# Side-chain substitutions in a minibinder against a dynein heavy chain

The target was the cytoplasmic-like dynein heavy chain of *Mya arenaria*, possibly a single domain of it.

Target sequence: MSKEDKLKLLEEKAEKVATLSKRDMTELKSFGNPPTAIVDVLGATLKLLGEENTDWKNIMYSMSRNDGRSMQDLIADYDPDDVPDDKRAEAKKTLSQYDFEKVNRISVFTAVVYAWAVVAADF

Starting binder sequence: MSESERRAALEEELEDTLFEARALARNFLRYGPPDPASPEAIEDLERLEDRLREAERLAEELAQ

Structure prediction before any mutation:
């Protein structure tokens, strides 16, 4: 797949993230003790977005921000050229443990983000 | 805001609150702490109770 094809796919996935609903987020935020897959996928996403703190509380904070810097906002503005190679490799390794269907059974929000993150990490 | 708009807003808030309560219950049953007497489990159940109390408050407001 060419870089141009990857960029188009990345934009398509980011658009899906932008359509996630308040209820999709509420479902995810209602975990008191989220499964490891959820923390791993969303943590890897935060690493791609430049965050070092991938604790669940910081993940929830990132999703809930209303200052234009939420996880969803940063995904919309993501530029793969801004991400260090080691951060992409680390995220790719974490994400390789999962697949869309398994994640989607747990959380629609996380699965849509997963579909974006897999593309974002493969630049 | 008209009375019709006020009622629609309260009904939407009630529906959102009940959706959250259902999500809390589902996640507790499927992915909750293994010990239901743990502080984590009690905290999750307290969140559920709080959402149900809010749902009751919203329903009372709709009824007057």
């Amino acid at each position: 797949m060419s870089k141009e094809d990857k960029l188009k796919l990345l934009e398509e996935k980011a658009e899906k993230v932008a359509t996630l609903s308040k209820r999709d987020m509420t479902e995810l935020k209602s975990f008191g003790n989220p499964p490891t897959a959820i923390v791993d996928v969303l943590g890897a996403t935060l690493k791609l977005l430049g965050e070092e703190n991938t604790d669940w509380k910081n993940i929830m904070y990132s999703m809930s921000r209303n200052d234009g810097r939420s996880m969803q906002d940063l995904i919309a503005d993501y530029d793969p050229d801004d991400v260090p190679d080691d951060k992409r490799a680390e995220a790719k390794k974490t994400l390789s443990q999962y697949d869309f269907e398994k994640v989607n059974r747990i959380s629609v929000f996380t699965a849509v983000v997963y579909a974006w993150a897999v593309v974002a990490a493969d630049f | 805001m008209s009375e019709s708009e006020r009622r629609a807003a309260l009904e939407e808030e009630l529906e959102d609150t009940l959706f959250e309560a259902r999500a809390l219950a589902r996640n507790f049953l499927r992915y909750g702490p293994p010990d239901p007497a743990s502080p984590e489990a009690i905290e999750d159940l307290e969140r559920l109770e709080d959402r149900l109390r809010e749902a009751e408050r919203l329903a009372e407001e709709l009824a007057q």

All structures and binding outcomes here were computed, and none was measured in an experiment.

## A23I, Y31D and R47K

In the starting binder, A23 on the first helix grazed target E27 and S30, and loop residue Y31 lay against target F31, P35 and I106. R47, on the second helix, hydrogen-bonded to the backbone of target K29.

The A23I, Y31D and R47K variant showed reduced predicted binding, so the starting design remained the running best. The variant could not be placed reliably on the target. A charged aspartate would plausibly suit the hydrophobic patch poorly, but any of the three substitutions could have contributed.

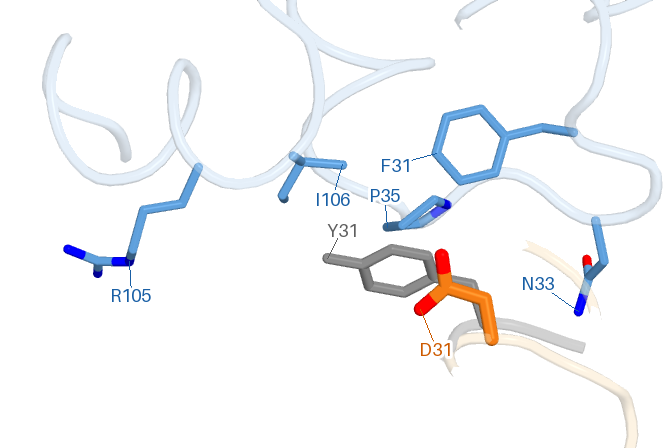
Y31D overlaid on the earlier pose near target F31, N33, P35, R105 and I106, with the old side chain gray, the new one orange and target residues blue. Dashes in these pictures mark polar contacts in a single prediction; only those that persist from model to model count as bonds in the text.

## R47E

R47E reversed the charge of the binder residue that reached the backbone of target K29. With this substitution present, the binder's hold was predicted to loosen, and arginine stayed. No dependable pose emerged. A backbone carbonyl needs a hydrogen-bond donor, which arginine supplies and glutamate does not, and this may explain the loss.

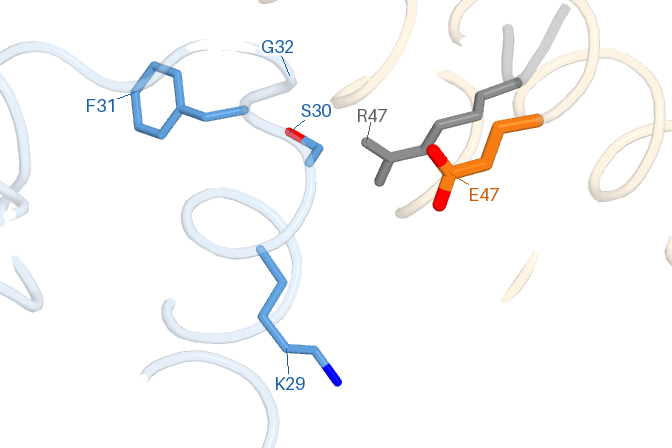
R47E beside target K29, S30, F31 and G32.

## Y31Q

Y31Q put a neutral, polar side chain in place of the binder ring resting on target F31, P35 and I106. The outcome was a loss of predicted binding, and the variant was dropped. Although its placement was uncertain, glutamine probably could not cover those nonpolar residues as a broad aromatic face did.

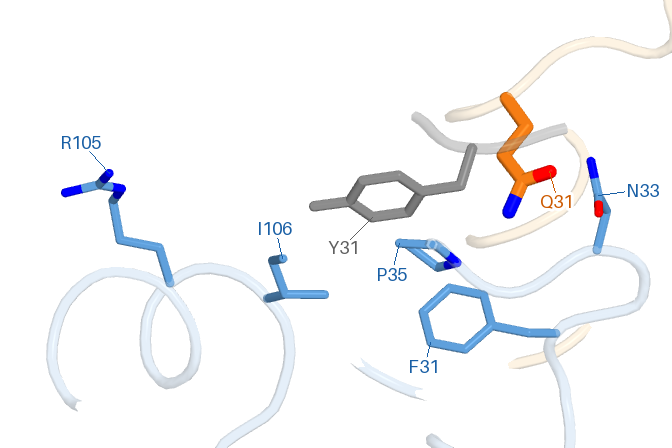
Y31Q with target F31, N33, P35, R105 and I106.

## L24I

Binder L24, on the first helix, sat against target S30. L24I, when compared with the running best, produced tighter predicted binding and was carried forward.

Isoleucine only brushed target S30. Binder R47 moved its hydrogen bond from the backbone of target K29 to that of S30, and binder R26 lost its bond to the backbone of target R105. Branching closer to the main chain may have shifted the fit, but these contacts do not explain the gain.

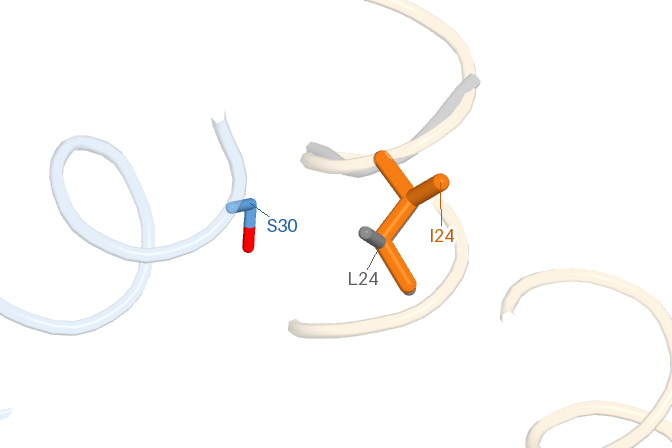
L24I next to target S30.

## P33F

P33F replaced a proline in the binder's loop that had no lasting contact with the target. After this substitution, the predicted affinity was far lower, and the L24I design remained the running best. No trustworthy pose was available to show why. Proline restricts the backbone, so removing it from this version of the loop may have unsettled nearby binder Y31.

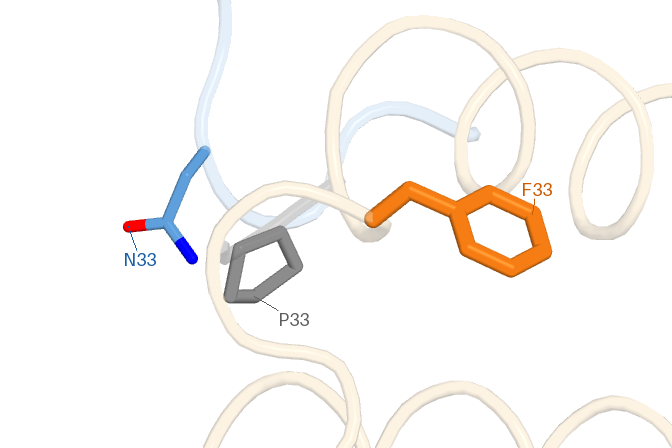
P33F overlaid on the earlier pose, near target N33.

## E15I and F19Y

On the binder's first helix, E15 lightly touched target R23, while F19 leaned on target R23 and T26. The E15I and F19Y variant showed reduced predicted binding and was set aside.

Its binding arrangement was unresolved. Isoleucine removed a negative charge near an arginine, and tyrosine added a hydroxyl that may have lacked room or a partner. Either could account for the result.

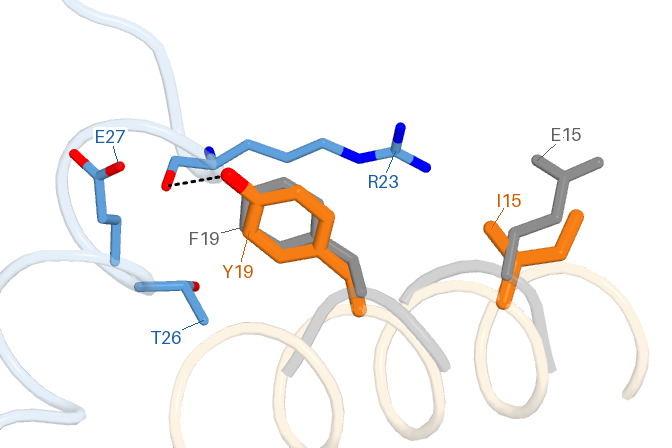
F19Y and E15I with target R23, T26 and E27.

## E15D, I24H and R26Y

Binder E15 and I24 made glancing contacts with target R23 and S30, respectively, and binder R26 formed a salt bridge with target E27. With E15D, I24H and R26Y together, the hold on the target was predicted to loosen greatly, and none was kept.

The complex had no well-defined pose. Tyrosine cannot replace arginine's charge, making the salt bridge a likely casualty, though the other two substitutions may also have mattered.

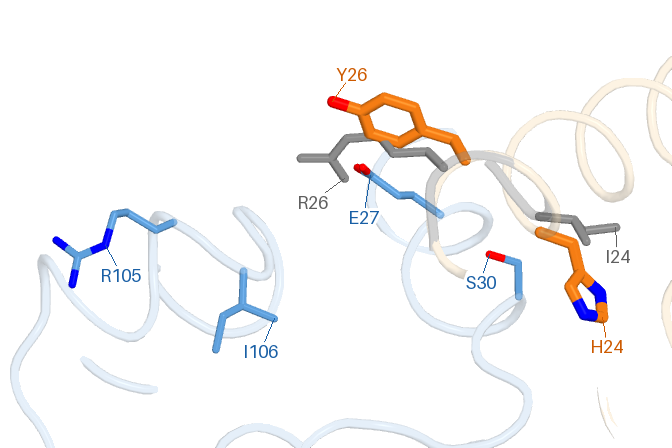
R26Y and I24H near target E27, S30, R105 and I106.

## F19L, I24L and R47N

Binder F19 covered target R23 and T26, I24 skimmed target S30, and R47 bonded to that serine's backbone. The outcome of F19L, I24L and R47N was a large loss of predicted binding, leaving the running best unchanged.

New contacts could not be assigned reliably. The variant undid the earlier gain at position 24, removed an aromatic ring and shortened a hydrogen-bond donor, so several costs may have added up.

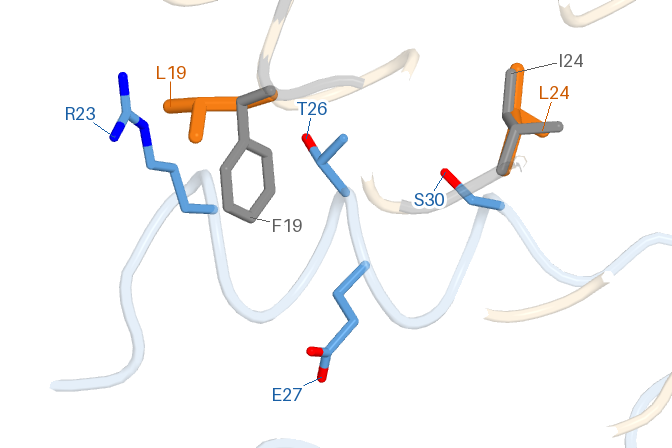
F19L and I24L overlaid on the earlier pose, with target R23, T26, E27 and S30.

## F19Q

F19Q changed only the binder ring lying across target R23 and T26. Compared with the running best, it produced much looser predicted binding and was discarded.

No convincing pose was found. Arginine and threonine are polar, yet their methylene and methyl groups offer nonpolar surface. Phenylalanine probably used that surface better than a flexible amide could.

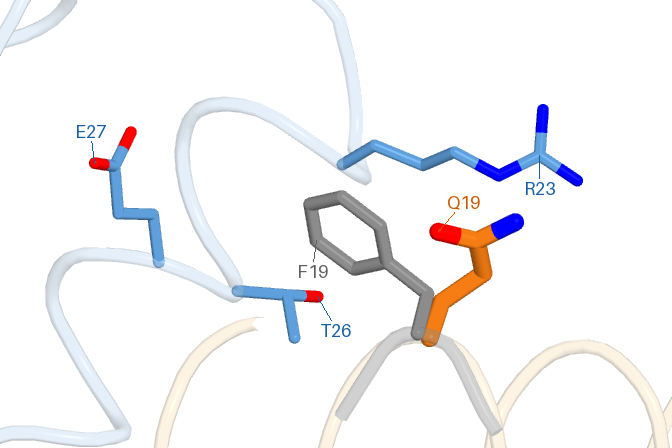
F19Q beside target R23, T26 and E27.

## I24V

I24V trimmed one carbon from the binder residue at the edge of target S30. After this substitution, the predicted affinity was lower, so isoleucine stayed.

Valine nevertheless sat more fully against target S30. Binder E15 gained packing and a salt bridge with target R23, and binder R47 switched from the backbone of target S30 back to K29. These contacts do not explain the loss, a reminder that added contacts need not improve a design.

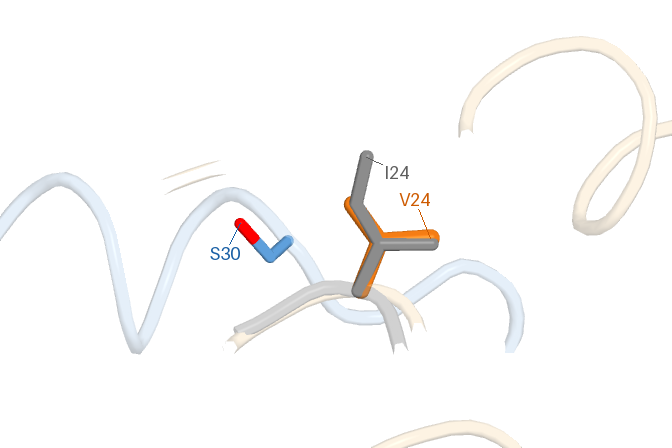
I24V next to target S30.

## E15D, E40I and R47Y

Binder E15 grazed target R23. On the second helix, E40 had no regular partner, while R47 bonded to the backbone of target S30. The E15D, E40I and R47Y variant showed sharply reduced predicted binding and was not retained.

Its position on the target was uncertain. The result fitted the preference for arginine suggested by R47E, although it could not be pinned on position 47 alone.

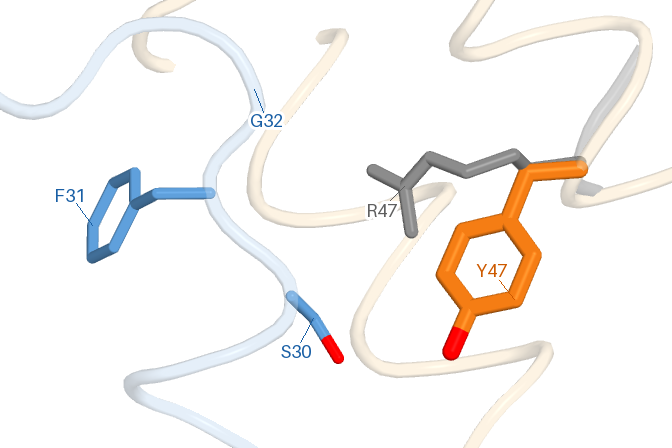
R47Y with target S30, F31 and G32.

## D16S and E20Q

D16S and E20Q removed two negative charges from the binder's first helix, where D16 formed a salt bridge with target K22 and E20 rested on target T26. With both present, the binder's hold was expected to loosen markedly, and the acidic residues stayed.

The prediction gave no reliable pose. Weaker attraction to the positively charged target K22 and R23 was a plausible cause.

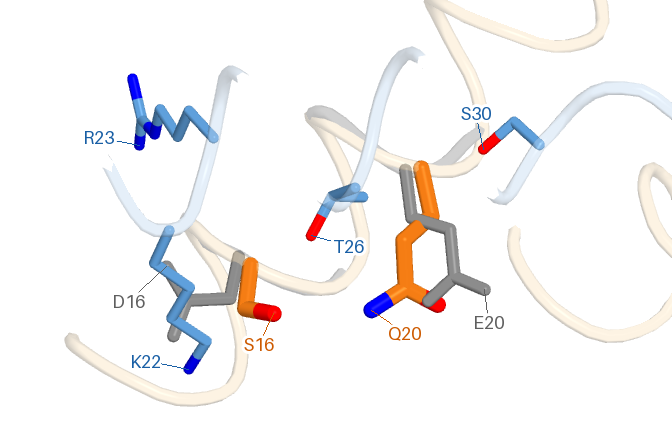
E20Q and D16S overlaid on the earlier pose, near target K22, R23, T26 and S30.

## A23M

Binder A23, on the first helix, only just reached target E27 and S30. The outcome of A23M was a gain in predicted binding, and it joined L24I in the running best.

Methionine settled against target E27. Its long, flexible side chain probably filled space that alanine had left open along the nonpolar stem of the glutamate. A small residue facing the target can thus be a useful place to add bulk.

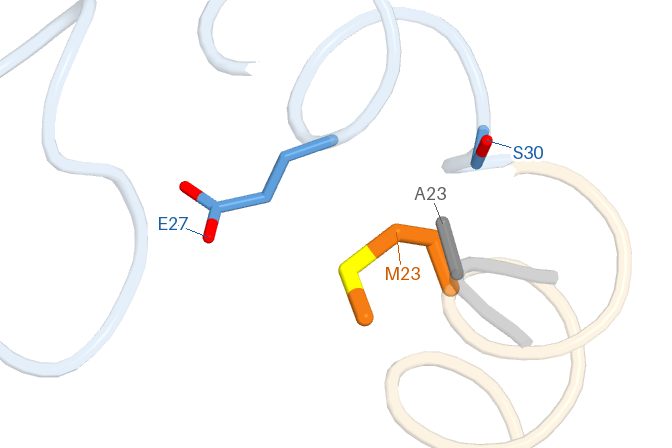
A23M beside target E27 and S30.

## Y31F, G32P and P33F

In the binder's loop, Y31 contacted target F31, P35 and I106, whereas binder G32 and P33 had no persistent partners. Y31F, G32P and P33F, when compared with the running best, produced tighter predicted binding, and all three were carried forward.

Binder F31 kept the hydrophobic contacts, the backbone of binder P32 hydrogen-bonded to target N33, and binder F33 lay against target G32 and N33. On the first helix, N27 and the backbone of M23 gained hydrogen bonds to target S30, with N27 giving up its bond to the backbone of target E27. Binder R30 gained one to the backbone of target R105.

P33F alone had been strongly unfavorable, so its effect appeared to depend on its surroundings, which now also included M23. Proline at 32 may have restored the stiffness lost at 33, although no variant isolated that effect.

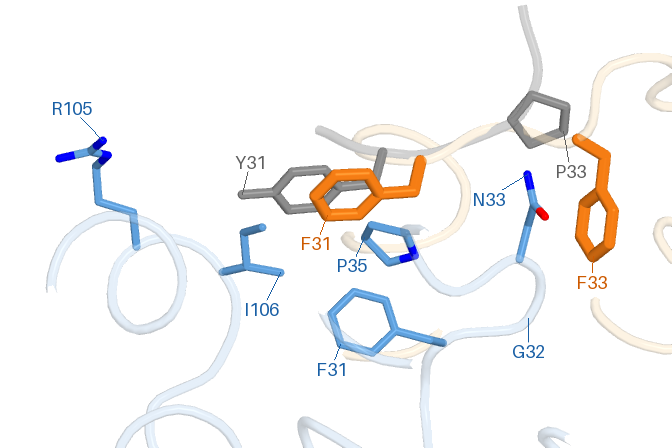
Y31F and P33F with target F31, G32, N33, P35, R105 and I106.

## I24L and D44V

By now binder I24 sat against target S30, and D44 on the second helix brushed target G32. After I24L and D44V, the predicted affinity was higher, and the pair entered the running best.

Both new residues made much the same contacts as the old ones, while binder R47 lost its packing and hydrogen bond with target S30, so the contacts offered no clear explanation. Valine may have been easier than aspartate to shield from water, or leucine may have suited the remodeled interface.

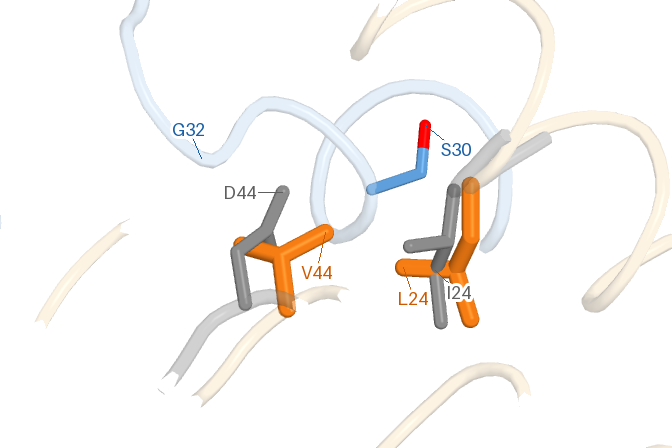
I24L and D44V near target S30 and G32.

## L24N, R26Q and R30E

Binder L24 rested on target S30, R26 paired with target E27, and R30 bonded to the backbone of target R105. The L24N, R26Q and R30E variant showed greatly reduced predicted binding and was rejected.

N24 only skimmed target S30, and neither Q26 nor E30 held a lasting contact. Binder R47 also lost the bond it was then making to the backbone of target K29. Losing packing and polar links together probably caused the drop, with each substitution's share unknown.

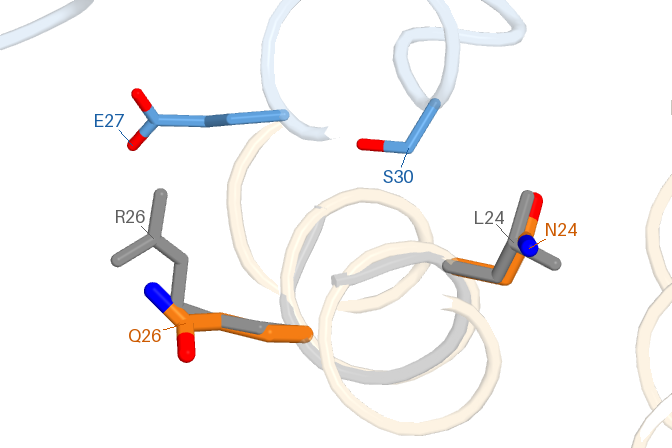
L24N and R26Q beside target E27 and S30.

## D16S

Binder D16 now formed salt bridges with both target K22 and R23. With D16S as the only change, the hold on the target was predicted to loosen greatly, so aspartate was kept.

Serine made just a faint contact with target K22, and both salt bridges were gone. This pointed to charge pairing as the role of position 16, and suggested that D16S could have accounted for much of the earlier loss alongside E20Q.

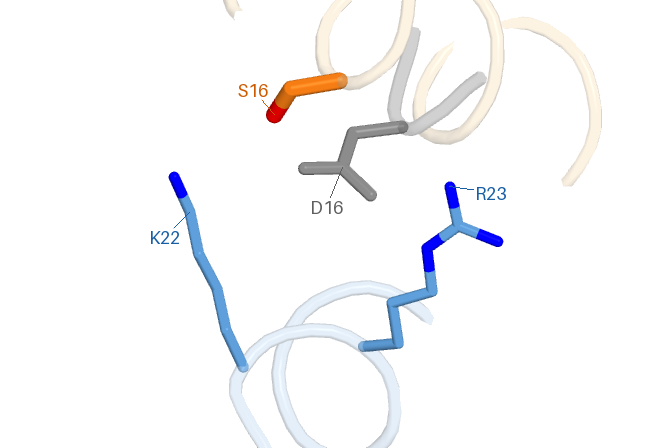
D16S with target K22 and R23.

## F19A and E20D

F19A and E20D shortened neighboring binder residues that both lay against target T26, with F19 also covering target R23. The outcome was a large loss of predicted binding, and neither was adopted.

The variant had no dependable placement. Losing the ring was a likely contributor, given the result for F19Q, but the shorter reach of aspartate could not be ruled out.

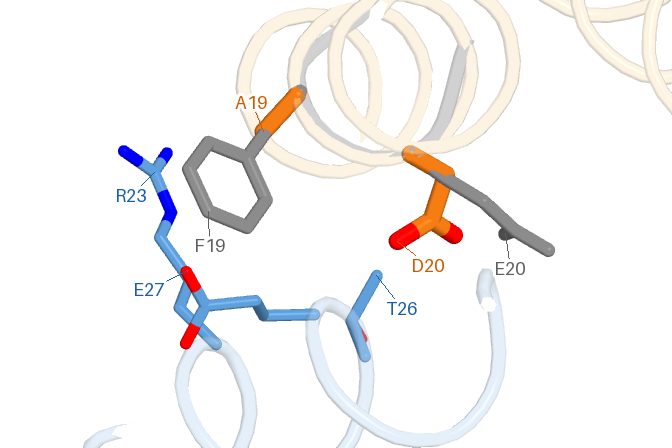
F19A and E20D overlaid on the earlier pose, near target R23, T26 and E27.

## F28Y

F28Y added a hydroxyl to a residue on the binder's first helix that had no consistent target contact. Compared with the running best, it produced roughly equivalent predicted binding, and phenylalanine stayed. Tyrosine found no target partner either, probably because this position lay outside the interface.

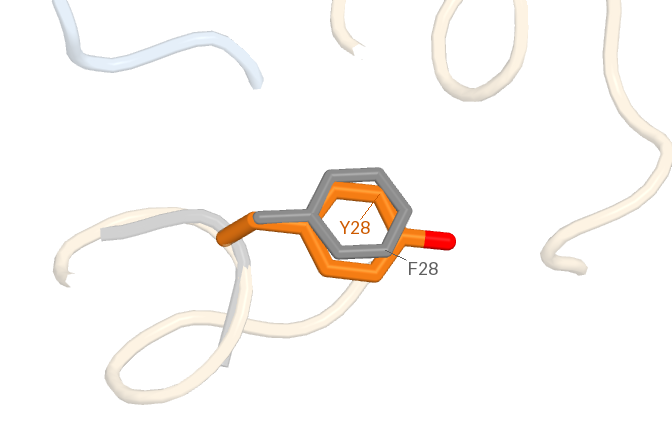
F28Y, with no target residue close enough to be drawn.

## The resulting design and the target's preferences

The best design overall carried A23M, Y31F, G32P, P33F and D44V, with position 24 back at its original leucine. Its predicted binding was far better than that of the starting design, and its interface was modelled with confidence.

Final binder sequence: MSESERRAALEEELEDTLFEARMLARNFLRFPFPDPASPEAIEVLERLEDRLREAERLAEELAQ

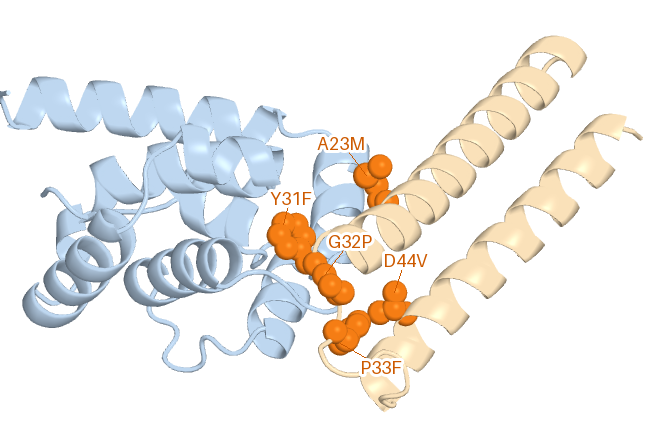
The whole final complex, with the target pale blue, the binder pale orange and side chains that differ from the start shown as orange spheres.

Along the binder's first helix, the predictions favored nonpolar packing flanked by complementary charges. The clearest single-substitution evidence supported an acidic residue at 16 for target K22 and R23, phenylalanine at 19 over target R23 and T26, and methionine at 23 against target E27. Position 24 accepted leucine or isoleucine beside target S30, while valine fared worse than isoleucine. Binder E20, R26 and R30 engaged target T26, E27 and the R105 backbone, respectively, but were changed only in combinations. Binder N27, which met target S30 and F31, was never varied.

Beyond that helix, the predictions favored an aromatic ring at binder 31 for the patch of target F31, P35 and I106, and arginine at 47 as a donor to the target backbone. Phenylalanine at 33 was favored in a loop that also carried F31 and P32, and valine at 44 in company with L24. The changes to avoid, by these predictions, were removing the charge at 16, reversing it at 47, replacing the rings at 19 or 31 with nonaromatic polar side chains, and introducing P33F into an otherwise unchanged loop.